The target is a phage gp6-like head-tail connector protein from Hyphomicrobiales. Its site is a mainly helical surface, where small nonpolar residues lie among acidic side chains and neighbouring loops. The binder is a nanobody, numbered sequentially along its chain.

Target sequence: MTVSLASMKDHLGITEDHDDALISEKIAVATAFIEAQIGKPFAEFDPVPAPLLEAVRQVAAHLYENREATIIDASVREMPFGVEQLIGPYVEWVV

Starting nanobody: QVQLVESGGGLVQAGGSLRLSCAVSGRTFGIISMGWFRQAPGKEREFVAGIYRATEYEYVADSAKGRFTISRDNAKNSVYLQMDSLKPEDTALYYCAALGLNYYFSIENKEDYNYWGQGTQVTVSS

All structures and changes in binding described here come from computation rather than experiment. Each round makes a replacement in the template, the best nanobody so far, and is compared with it.

Round 1 tests F29L in CDR1, where phenylalanine rests against target E35, A36, G39, K40 and P41. Predicted affinity decreases. Leucine loses A36, and the backbone hydrogen bond from binder G30 to target E35 disappears. The smaller side chain probably supports this loop less well.

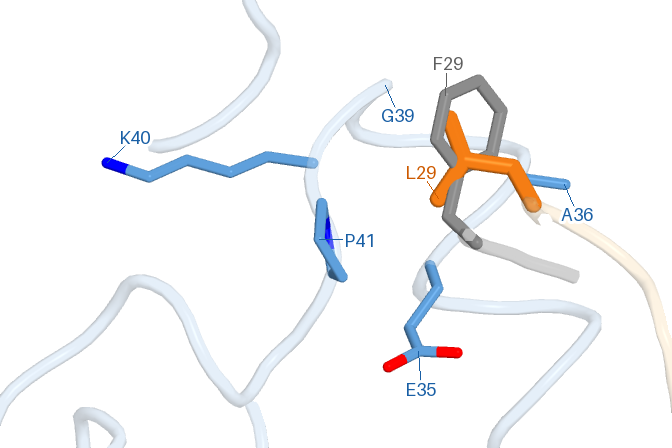
F29L beside target E35, A36, G39, K40 and P41, with the old side chain gray, the new one orange and target residues blue. Dashes in these pictures mark polar contacts in a single prediction; the text counts only contacts that most of the models share.

Round 2 makes I32V in CDR1, shortening a side chain that touches target A28 and V29. The predicted effect is neutral, and the template keeps isoleucine. Valine reaches the same residues, suggesting that the extra carbon contributes little.

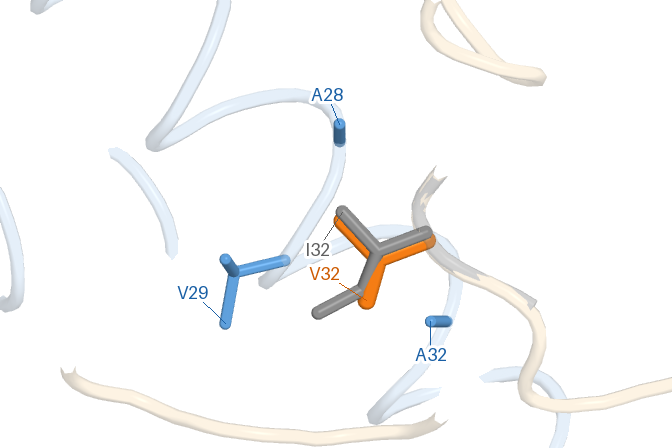
I32V with target A28, V29 and A32.

In round 3, Y103F removes the hydroxyl from a CDR3 tyrosine lying against target V29, I72 and D73. Predicted affinity increases, and this design becomes the template. The ring gives up D73 but adds target F33, L63 and V76. Without a polar group to bury, it probably settles more easily into this hydrophobic patch.

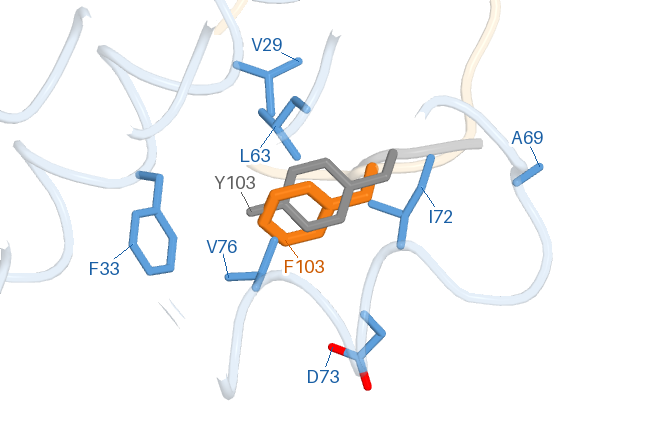
Y103F among target V29, F33, L63, I72, D73 and V76.

Round 4 introduces Y59D in CDR2, where tyrosine only grazes target A21. The predicted effect is negative. Aspartate makes no lasting contact, and binder Y57 loses target D20. A new negative charge may be unwelcome near that acidic residue.

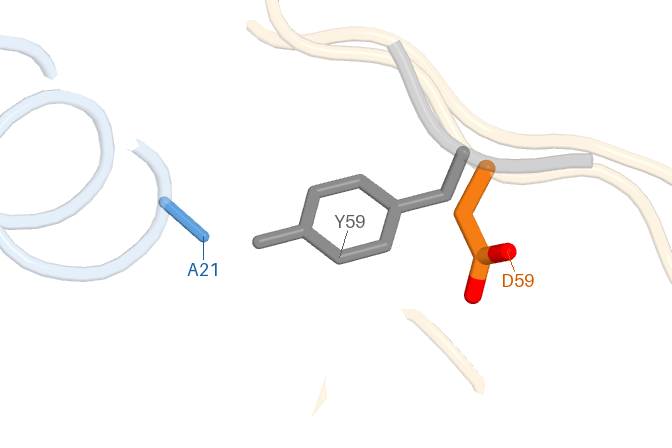
Y59D near target A21.

Round 5 applies Y57S to a CDR2 ring that covers target D20, A21 and S24. Predicted affinity decreases sharply. Serine forms a hydrogen bond to S24, but this apparently cannot compensate for the broad packing surface of the ring.

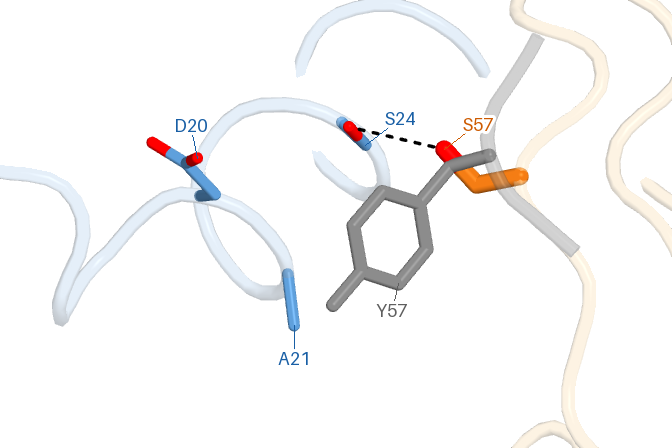
Y57S with target D20, A21 and S24.

With F29M, round 6 returns to the phenylalanine against target E35, A36 and the G39–P41 loop. The predicted effect is strongly negative. Methionine misses A36, the nanobody shifts, and binder A54 loses its backbone hydrogen bond to target T2. A flexible chain may locate the binder less firmly than a ring.

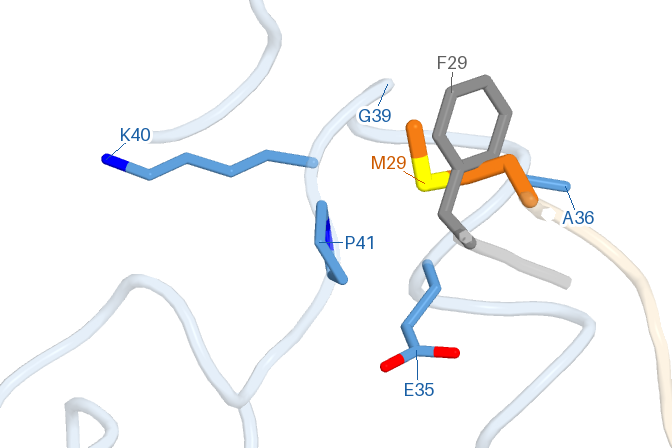
F29M beside target E35, A36 and G39–P41.

Round 7 tests Y52I in CDR2, where tyrosine lies along target S24, E25 and A28. A large decrease in predicted affinity follows. The complex cannot be modelled reliably, so the new contacts are unknown. A branched side chain may be a poor substitute for a flat ring against this helix.

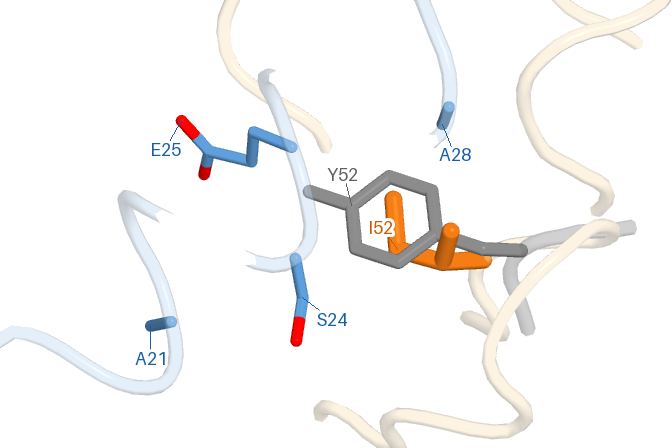
Y52I with target A21, S24, E25 and A28.

Round 8 makes Y52D, replacing the same tyrosine over target S24, E25 and A28. Predicted affinity again decreases greatly, and no dependable binding geometry emerges. Aspartate removes the ring and would bring a negative charge near E25, either of which could contribute.

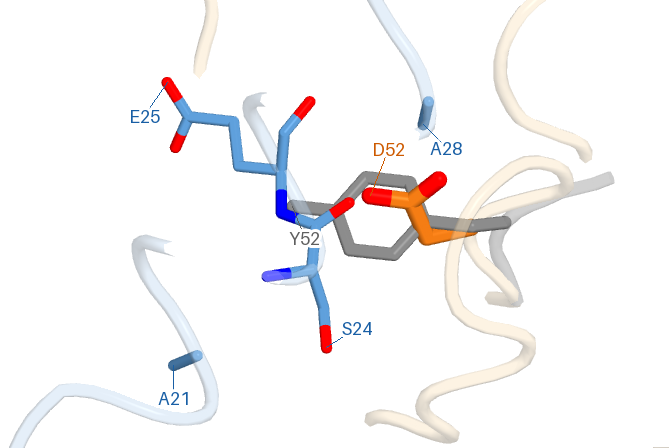
Y52D overlaid on the template's pose, with target A21, S24, E25 and A28.

In round 9, I32L moves the branch point of the side chain touching target A28 and V29. The predicted effect is large and negative, and the nanobody's placement becomes uncertain. Since valine is tolerated, the position may need branching next to the backbone, which leucine lacks.

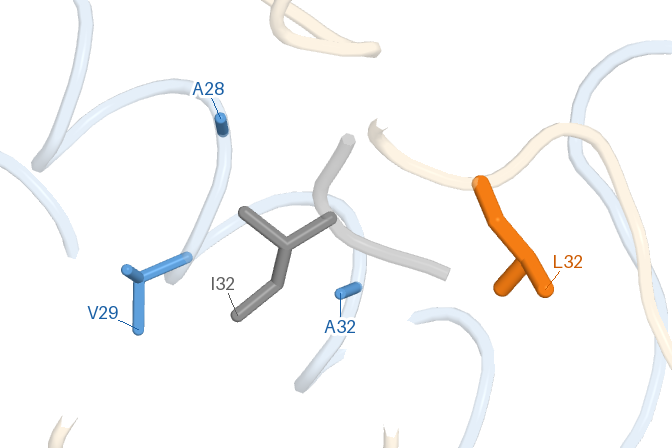
I32L overlaid on the template's pose, with target A28, V29 and A32.

Round 10 introduces T28N at a CDR1 threonine in light contact with target E35 and P41. Predicted affinity decreases. Asparagine brushes only P41, and the backbone hydrogen bond between binder A54 and target T2 is lost. The local contacts explain little, so the cost may be indirect.

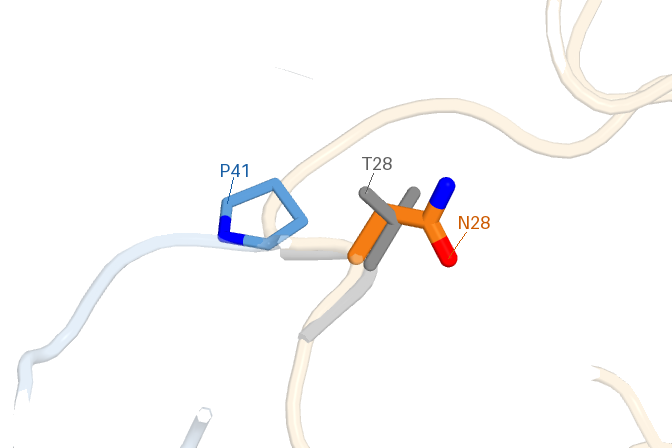
T28N near target P41.

Round 11 tests G30M in CDR1, where the glycine makes a backbone hydrogen bond with target E35. Predicted affinity decreases steeply. No trustworthy arrangement of the complex is found, possibly because such a close backbone approach leaves no room for a long side chain.

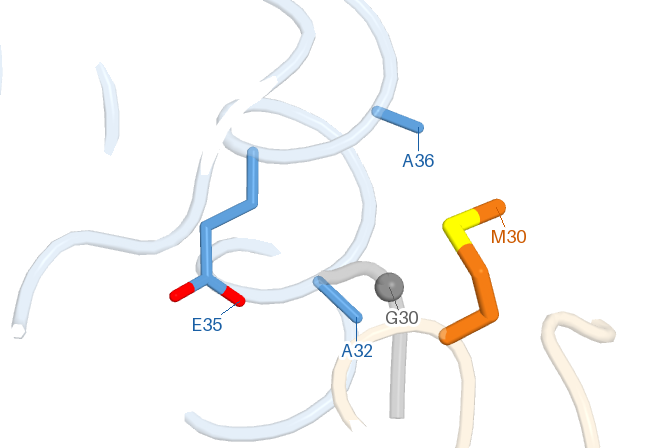
G30M with target A32, E35 and A36.

Round 12 applies F103V to the ring seated among target V29, F33, L63, I72 and V76. The predicted effect is strongly negative. Valine retains only I72, suggesting that hydrophobic character is insufficient without the size to span the patch.

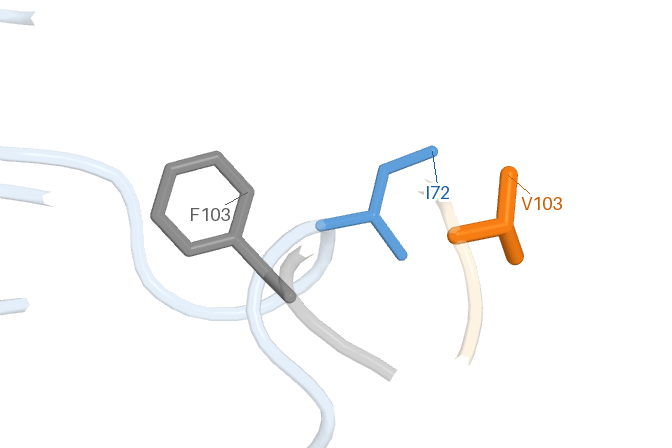
F103V near target I72, with the old binder superimposed on the new pose.

In round 13, F29W enlarges the ring that meets target E35, A36 and G39–P41. Predicted affinity decreases. Tryptophan keeps all these partners, and binder R53 gains a salt bridge to target E35, so the contacts do not explain the result. Together with the leucine and methionine results, this suggests a specific preference for phenylalanine's size and shape.

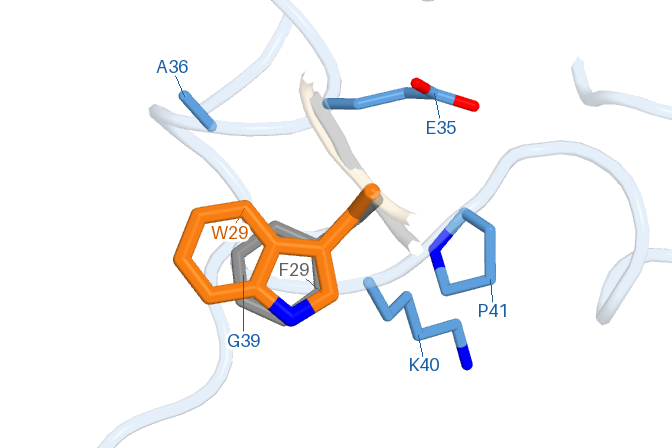
F29W beside target E35, A36 and G39–P41.

Round 14 makes T55V in CDR2, exchanging a hydroxyl for a methyl group on a residue touching target S24 and I27. The predicted effect is positive, and the replacement joins Y103F in the template. Valine keeps the same partners, although binder A54 loses target A28 and binder F103 loses target V76. The gain plausibly reflects a better chemical match to nonpolar I27 with almost no change in shape.

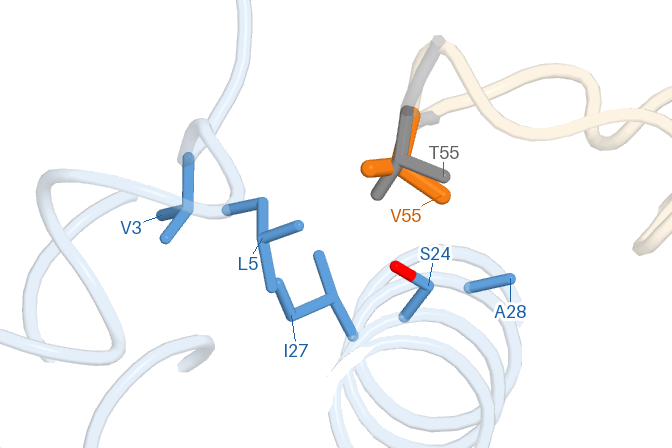
T55V among target V3, L5, S24, I27 and A28.

Round 15 tests F105R in CDR3, where phenylalanine leans on target E25 and V29. Predicted affinity decreases. Arginine finds no stable partner, even with acidic E25 nearby. Binder Y104 picks up E25, but binder F103 loses target V29 and L63, so the original ring may also help to seat F103.

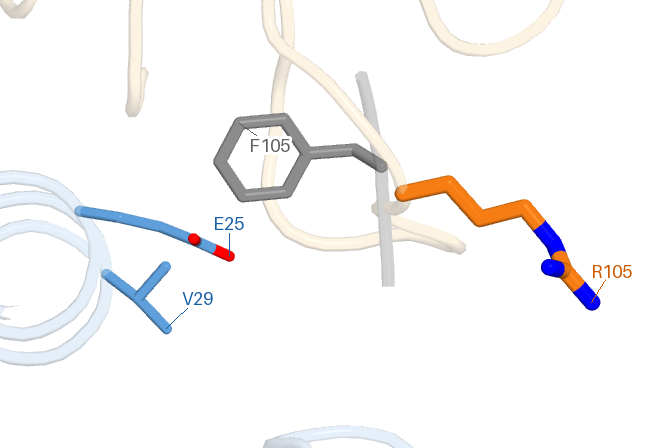
F105R with target E25 and V29.

Round 16 introduces A54R at a CDR2 alanine that touches target T31 and makes a backbone hydrogen bond with target T2. The result is a large decrease in predicted affinity, with no reliable model of the bound state. Arginine is probably too bulky for this close approach.

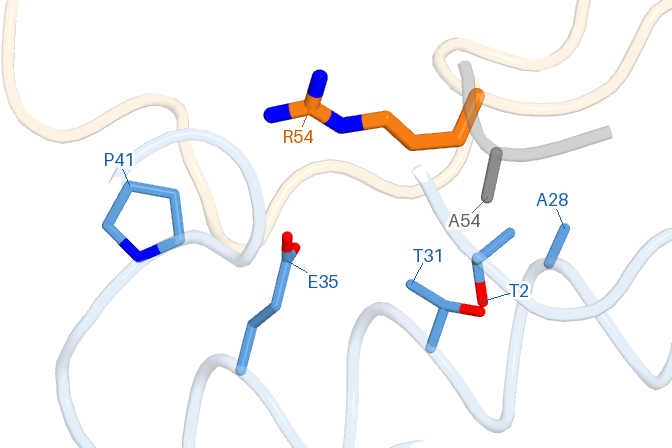
A54R among target T2, A28, T31, E35 and P41.

In round 17, Y52H replaces the tyrosine on target S24, E25 and A28 with a smaller, more polar ring. The predicted effect is negative. Histidine keeps those partners, and binder Y59 gains a hydrogen bond to the backbone of target A21, but binder G30 and A54 lose their backbone hydrogen bonds. The penalty is milder than with isoleucine or aspartate, consistent with a ring preserving part of tyrosine's role.

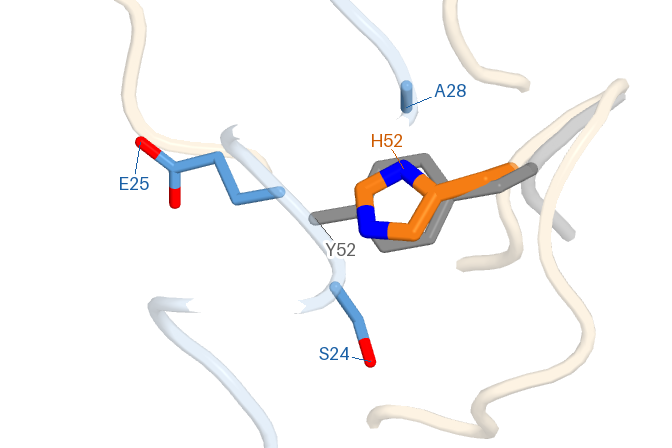
Y52H with target S24, E25 and A28.

The best design overall is that of round 14, which carries Y103F and T55V. Its predicted affinity is much higher than that of the starting nanobody, and its interface is modelled with moderate confidence.

Final nanobody: QVQLVESGGGLVQAGGSLRLSCAVSGRTFGIISMGWFRQAPGKEREFVAGIYRAVEYEYVADSAKGRFTISRDNAKNSVYLQMDSLKPEDTALYYCAALGLNFYFSIENKEDYNYWGQGTQVTVSS

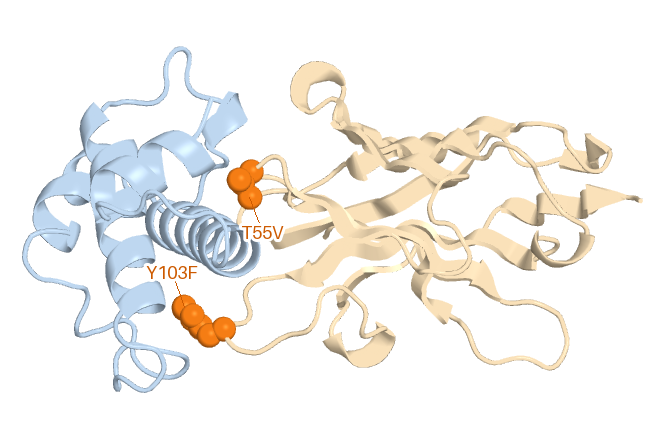
The final complex, with the target pale blue, the binder pale orange and the side chains that differ from the start shown as orange spheres.

Against this target, the predictions favor a binder that lays aromatic rings and compact nonpolar groups along the helical surface. In CDR3, they favor F103 in the hydrophobic patch around target V29, L63 and I72, with F105 against target E25 and V29. In CDR2, Y52 and Y57 cover the target helix from D20 to A28, and valine is preferred to threonine at binder position 55, beside target I27. In CDR1, F29 is the best of the side chains tried against the target's G39–P41 loop, while binder position 32 accepts isoleucine or valine but not leucine.

The predictions also favor keeping binder G30 and A54 small, where backbone hydrogen bonds form with target E35 and T2. They argue against adding bulk at those positions and against trading interface rings for smaller or flexible side chains. Charged replacements fare poorly wherever tried, even arginine near an acidic target residue, and a new hydrogen bond or salt bridge does not by itself raise predicted affinity.